# Side-chain edits in a minibinder against an archaeal VapC ribonuclease

The target is a VapC ribonuclease from Archaea. Its site combines helix surfaces, adjoining loops and a strand residue, with aromatic and aliphatic side chains lying among charged, mostly acidic ones.

Target sequence: MHCLGANALIDYLEGEPKIATFLEETDRRPLFASTIALHEVFVGAARLRGRSGVADARSDLDWVEPLELSPGGAAEAAVIDAELRDAGTPIGAMDTIIAGTVRDAGATLVTADGHFDAVRDLDVRRYR

Starting binder sequence: MTEPKRRSDLDFHRKEARRYVKAAIEVLESSEAGSGEAVEEALELLEKAVLHVGKILKILRDSR

Here is the predicted structure of the unmutated complex.
Amino acid sequence: MHCLGANALIDYLEGEPKIATFLEETDRRPLFASTIALHEVFVGAARLRGRSGVADARSDLDWVEPLELSPGGAAEAAVIDAELRDAGTPIGAMDTIIAGTVRDAGATLVTADGHFDAVRDLDVRRYR
Amino acid sequence: MTEPKRRSDLDFHRKEARRYVKAAIEVLESSEAGSGEAVEEALELLEKAVLHVGKILKILRDSR
Repeated sequence: MHCLGANALIDYLEGEPKIATFLEETDRRPLFASTIALHEVFVGAARLRGRSGVADARSDLDWVEPLELSPGGAAEAAVIDAELRDAGTPIGAMDTIIAGTVRDAGATLVTADGHFDAVRDLDVRRYR
Repeated sequence: MTEPKRRSDLDFHRKEARRYVKAAIEVLESSEAGSGEAVEEALELLEKAVLHVGKILKILRDSR
């Protein structure tokens, strides 16, 4: 199970060739995204073009399966936050929730963000 | 939408649709193709293919 991070979704929407190559070369389907990662994409769209921007982004990403924040994912995110603070390598609160959702699901996070490498027991795929 | 982005999107959705159609064919050709579970899986794969074909049509109509 591959779960697309916020930067992967943004890169897809912007036509970045490296995410396009990754999507072509990986056979796992469907492709997922945390609802928190989708939220980050929609915040940017709303800031640029309001409700119309969000509607366009939702339509452009309707082929992505949402991976919702469950109580298990929320608990896992709290554990990750504690682990990262103990290691002195905190990441953003939204990124911690994304990581918790993905780790709880036993999924692979697809991201361009190196900060997720600090998260133990998280399978991370860097497409760039 | 820029022309390179539009072309990239069309290519992506064509390949996704093809991927799901091929997967559905493989399920229907398997030795288990008579099971209700195999038929349901093939239907789900074809529904995903239809979603991507719909994206192609929308892109083409929006670009006229």

The 64-residue binder meets the site with two helices. Each candidate is made from, and compared with, the best design so far, called the reference. All structures and binding effects described here are computed, and none has been measured.

## Candidate 1: E16M

With E16M included, the binder is predicted to fall far short of the reference, here the starting design. Binder Glu16, on helix 1, forms a salt bridge with target Arg29. Methionine has a similar reach but no charge, which probably leaves the arginine without a suitable partner. The candidate cannot be placed reliably on the target, so its own contacts are unknown.

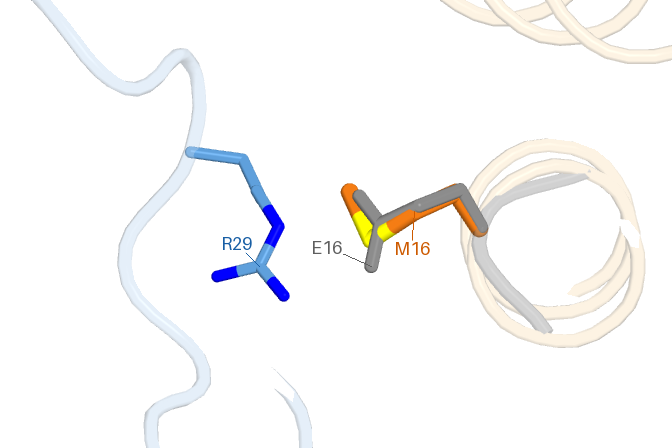
E16M laid onto the reference pose beside target Arg29, with the old side chain gray, the new one orange and the target residue blue. Here and below, any dashes link polar atoms that lie close in one sampled model; the text goes by what most predictions agree on, which may be fewer bonds.

## Candidate 2: E16N

Computation gives much weaker binding for E16N. Asparagine is polar, but it is neutral and shorter than glutamate, and no dependable pose emerges. Polarity alone appears unable to replace the salt bridge to target Arg29.

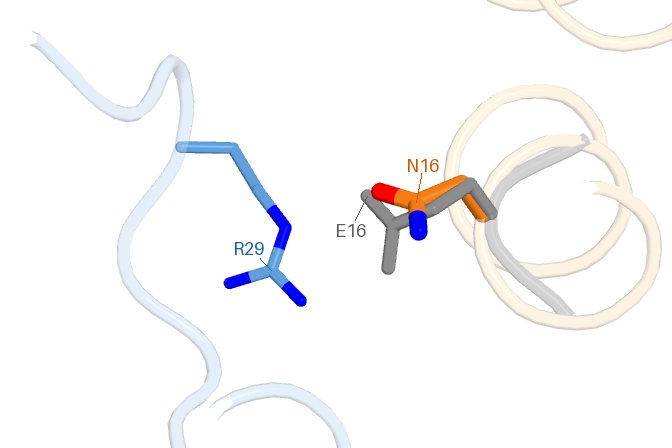
E16N overlaid on the reference pose, with target Arg29.

## Candidate 3: K5Y

K5Y amounts to a large downgrade in predicted binding. Binder Lys5, early in helix 1, hydrogen-bonds to the backbone of target Tyr12 and rests against target Glu14 and Gly15. A flexible, positive side chain may suit this helix end and loop better than a rigid ring, although the tyrosine's placement is uncertain.

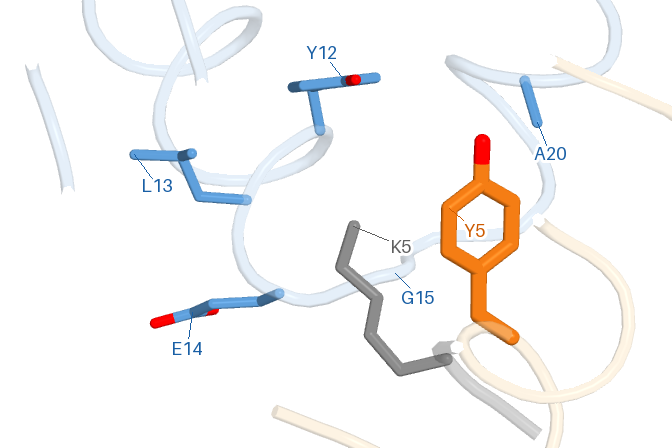
K5Y with target Tyr12, Leu13, Glu14, Gly15 and Ala20.

## Candidate 4: E16P/K58R

When E16P/K58R is tried, modelled binding drops sharply. Proline removes the charge that pairs with target Arg29 and may also distort helix 1. Binder Lys58, on helix 2, only grazes target Ser59. The earlier results at position 16 make proline the likelier cause, but the edits are not separated and the bound arrangement is unresolved.

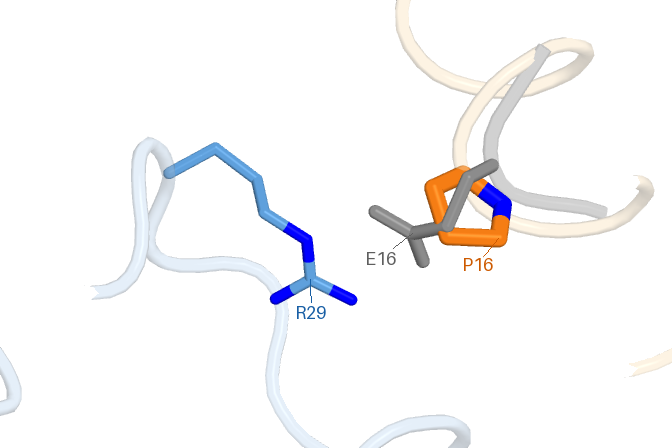
E16P superimposed on the reference pose near target Arg29.

## Candidate 5: K5E/S35D

If K5E/S35D is made, the binder is expected to bind far worse. The first edit reverses a charge beside target Glu14, where repulsion is plausible. Binder Ser35, on helix 2, has no persistent contact with the target. Suspicion therefore falls on position 5, though there is no trustworthy pose to support it.

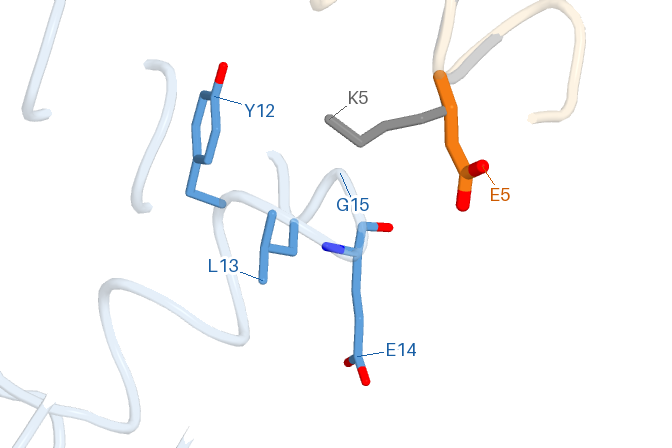
K5E laid onto the reference pose, with target Tyr12, Leu13, Glu14 and Gly15.

## Candidate 6: Y20F

The interface with Y20F is predicted to be far worse than that of the reference. Binder Tyr20, on helix 1, lies against target Arg29. Phenylalanine keeps the ring and lacks only the hydroxyl, yet the candidate has no well-defined pose. The hydroxyl may suit the polar surroundings of the arginine, but the packing contact alone does not explain so large a loss.

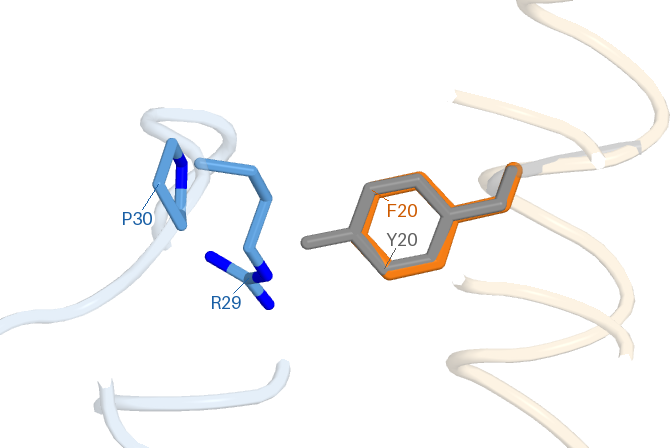
Y20F overlaid on the reference pose, with target Arg29 and Pro30.

## Candidate 7: K5R/F12E

As long as it carries K5R/F12E, the binder is expected to trail the reference by a wide margin. Binder Phe12, on helix 1, sits among target Tyr12, Leu23 and Trp63, a hydrophobic patch where a carboxylate would be costly to bury. Arginine at position 5 keeps the charge but changes the shape. F12E looks the harsher edit, although either could contribute and the new contacts cannot be assigned.

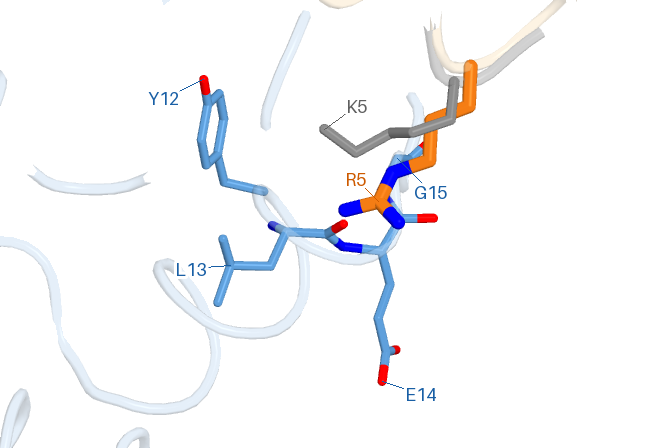
K5R superimposed on the reference pose, with target Tyr12, Leu13, Glu14 and Gly15.

## Candidate 8: R19H/K48Y

Weaker binding is computed for R19H/K48Y. Binder Arg19, on helix 1, forms a salt bridge with target Asp27 and lies against target Arg29 despite their like charges. Binder Lys48, on helix 2, pairs with Glu65 in a target strand. Neither tyrosine nor a mostly neutral histidine is likely to keep these ion pairs. The loss is smaller than the preceding ones, but the pose is again uncertain and neither edit can be singled out.

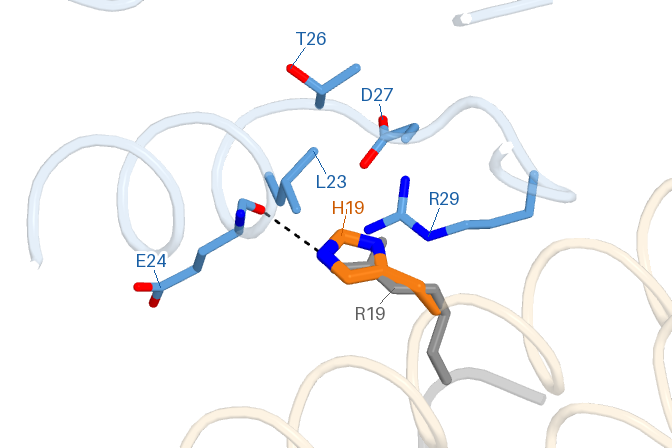
R19H with target Leu23, Glu24, Thr26, Asp27 and Arg29.

## Candidate 9: E16D/K58M

E16D/K58M represents a major setback for predicted binding. Aspartate keeps the charge of binder Glu16 but is one methylene shorter, so it may not reach target Arg29 well. Methionine removes the charge of binder Lys58, which only brushes target Ser59. Length may therefore matter at position 16, though the second edit and the lack of a reliable pose leave this open.

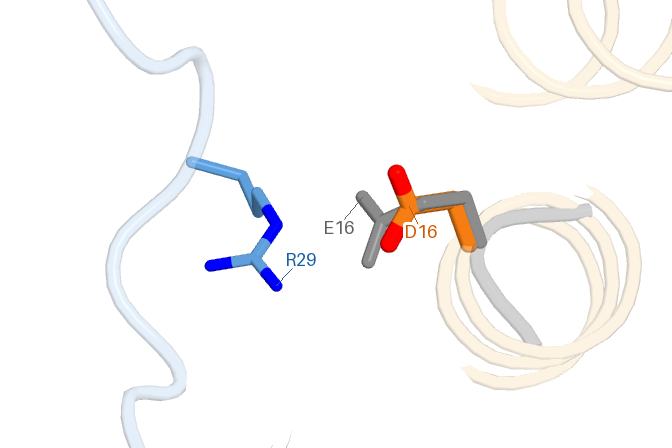
E16D laid onto the reference pose beside target Arg29.

## Candidate 10: F12I/K55F

With F12I/K55F, modelled binding falls steeply. Isoleucine is hydrophobic but lacks the broad ring that binder Phe12 presents to target Tyr12, Leu23 and Trp63. On helix 2, binder Lys55 hydrogen-bonds to the backbone and side chain of target Ser59 and pairs with target Asp62, none of which a phenyl ring can do. Either loss could account for the result, and no convincing complex is obtained.

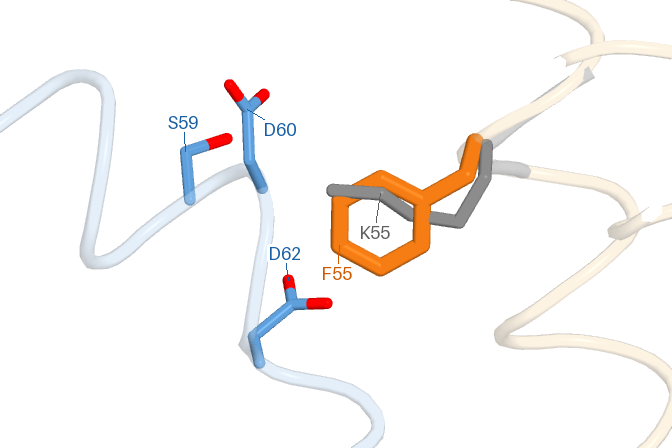
K55F overlaid on the reference pose, with target Ser59, Asp60 and Asp62.

## Candidate 11: K48R

If K48R is made, the binder is predicted to bind better. Arginine keeps the lysine's salt bridge with target Glu65 and adds packing against target Pro30. Its longer side chain and flat guanidinium group probably let it serve both partners at once. K48R is carried forward, and this candidate replaces the starting design as the reference.

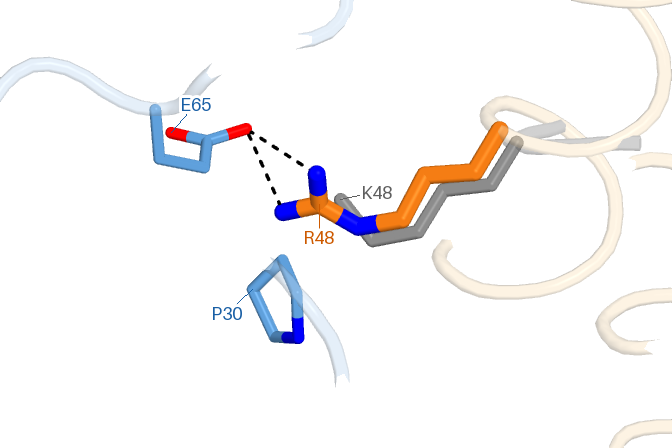
K48R with target Pro30 and Glu65.

## Candidate 12: R19W

The predicted interface with R19W is about as good as that of the reference. Tryptophan still lies against target Arg29, losing both the salt bridge to target Asp27 and the unfavorable closeness of two positive charges.

Elsewhere, binder His13 gains packing against target Trp63, and binder Lys15 trades its salt bridge with target Glu24 for hydrogen bonds to the backbones of target Leu23 and Thr26. Binder Phe12 loses its packing against target Tyr12, and binder Lys55 its bond to the side chain of target Ser59. Gains and losses appear to cancel, and the edit is not retained.

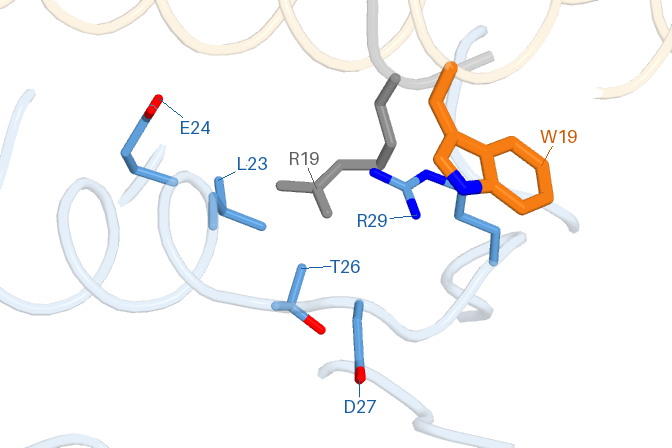
R19W with target Leu23, Glu24, Thr26, Asp27 and Arg29.

## Candidate 13: K15F/R19W

With K15F/R19W included, the binder is expected to bind far more weakly than the reference. Binder Trp19 again rests on target Arg29, while binder Phe15, on helix 1, merely lies against target Glu24 where lysine formed a salt bridge. Because R19W alone is roughly neutral, the loss points to K15F, at least in this combination. A nonpolar ring probably suits this spot poorly because it can bond with neither the carboxylate nor the nearby backbone.

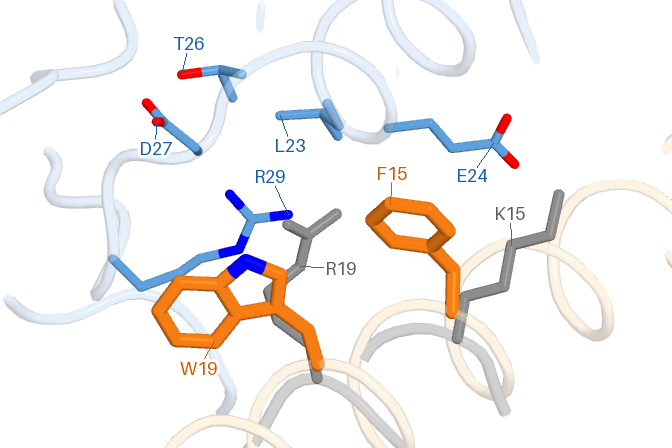
K15F/R19W with target Leu23, Glu24, Thr26, Asp27 and Arg29.

## Candidate 14: H13A/R19N

Computed binding for H13A/R19N is much weaker. In the reference, binder His13 on helix 1 makes only glancing contact with target Tyr12 and Trp63, and alanine removes its ring. Asparagine at position 19 lacks the charge to pair with target Asp27 and may be too short to cover target Arg29 as arginine and tryptophan do. The pose is unresolved, and the two effects cannot be separated.

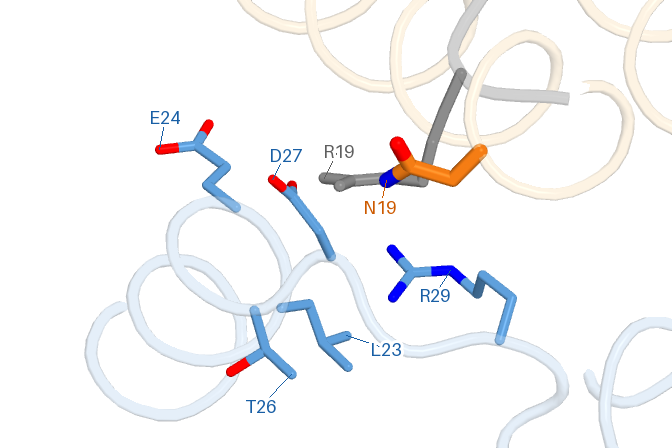
R19N with target Leu23, Glu24, Thr26, Asp27 and Arg29.

## Candidate 15: K15Q/S35D

K15Q/S35D can be regarded as roughly neutral for predicted binding. Binder Gln15 gives up the salt bridge with target Glu24, but lies against that residue and hydrogen-bonds to its backbone. Binder Asp35, like the serine, makes no lasting target contact. Binder Arg19 gains a hydrogen bond to the backbone of target Leu23, while binder Lys55 loses one to the side chain of target Ser59. Position 15 thus seems to need hydrogen bonding more than charge. Neither edit is carried forward.

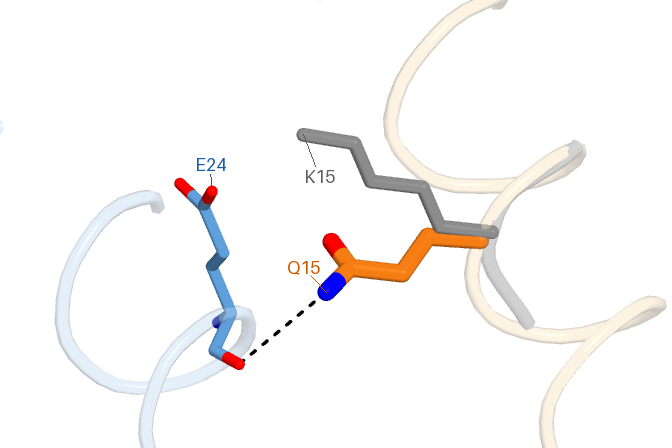
K15Q with target Glu24.

## Candidate 16: S8T/D9V

When S8T/D9V is tried, modelled binding rises. Neither Ser8 nor Asp9, on binder helix 1, engages the target steadily, whereas the new Thr8 meets target Pro17 and Val9 meets target Tyr12. Their branched side chains probably extend the nonpolar contact around binder Phe12, although the credit cannot be divided.

Binder His13 also settles against target Tyr12 and Trp63, and binder Lys58 gains a salt bridge with target Asp60. Hydrogen bonds from binder Lys5 to the target Tyr12 backbone and from binder Lys55 to the target Ser59 side chain are lost, suggesting that neither is essential. Both edits are retained.

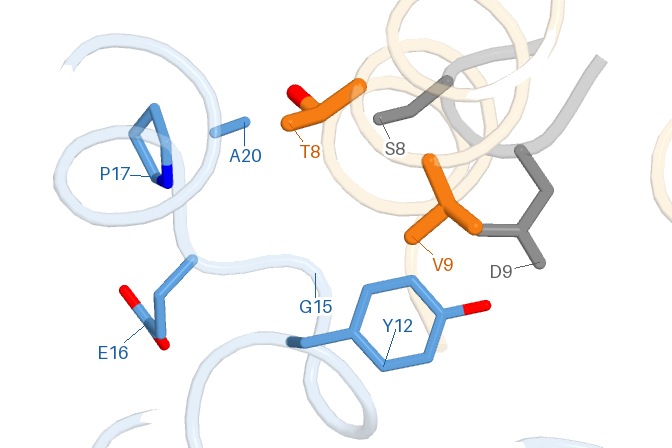
S8T/D9V with target Tyr12, Gly15, Glu16, Pro17 and Ala20.

## The final design

The best design overall is candidate 16, which carries S8T/D9V/K48R. Its interface is modelled with confidence, and its predicted binding is far better than that of the starting design.

Final binder sequence: MTEPKRRTVLDFHRKEARRYVKAAIEVLESSEAGSGEAVEEALELLERAVLHVGKILKILRDSR

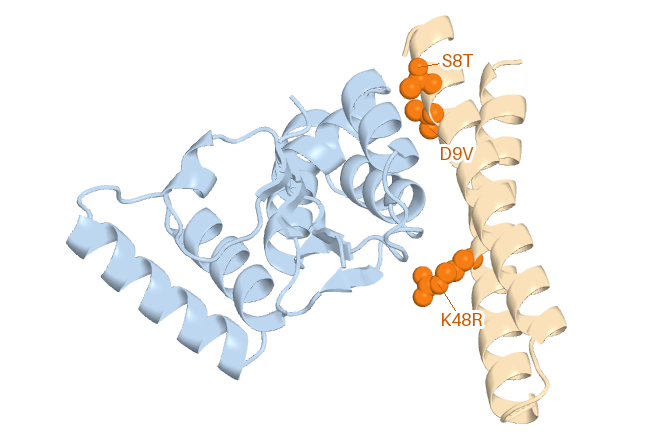
The whole final complex, with the target pale blue, the binder pale orange and the side chains that differ from the start as orange spheres.

## What the target wants from a binder

The predictions favor a hydrophobic center bordered by matched polar contacts. Binder Phe12 covers target Tyr12, Ala20, Leu23 and Trp63, and binder His13, Leu51 and His52 also gather around that tryptophan. Small branched residues at binder positions 8 and 9, tested only together, add packing against target Pro17 and Tyr12.

Around target Arg29, the favored binder residues are glutamate at 16, tyrosine at 20, and a large side chain, arginine or tryptophan, at 19. Position 15 appears to suit a hydrogen-bond donor such as lysine or glutamine. Arginine is preferred at 48, where it reaches target Pro30 and Glu65, and binder lysines 5, 55 and 58 pair with target Glu16, Asp62 and Asp60, respectively.

The predictions argue most directly against neutral replacements for binder Glu16, tyrosine at 5 and phenylalanine at 20. Paired edits also caution, less conclusively, against shortening the side chains at 16 or 19, placing an acid at 5, removing the rings at 12 or 13, and putting phenylalanine in place of the lysines at 15 or 55.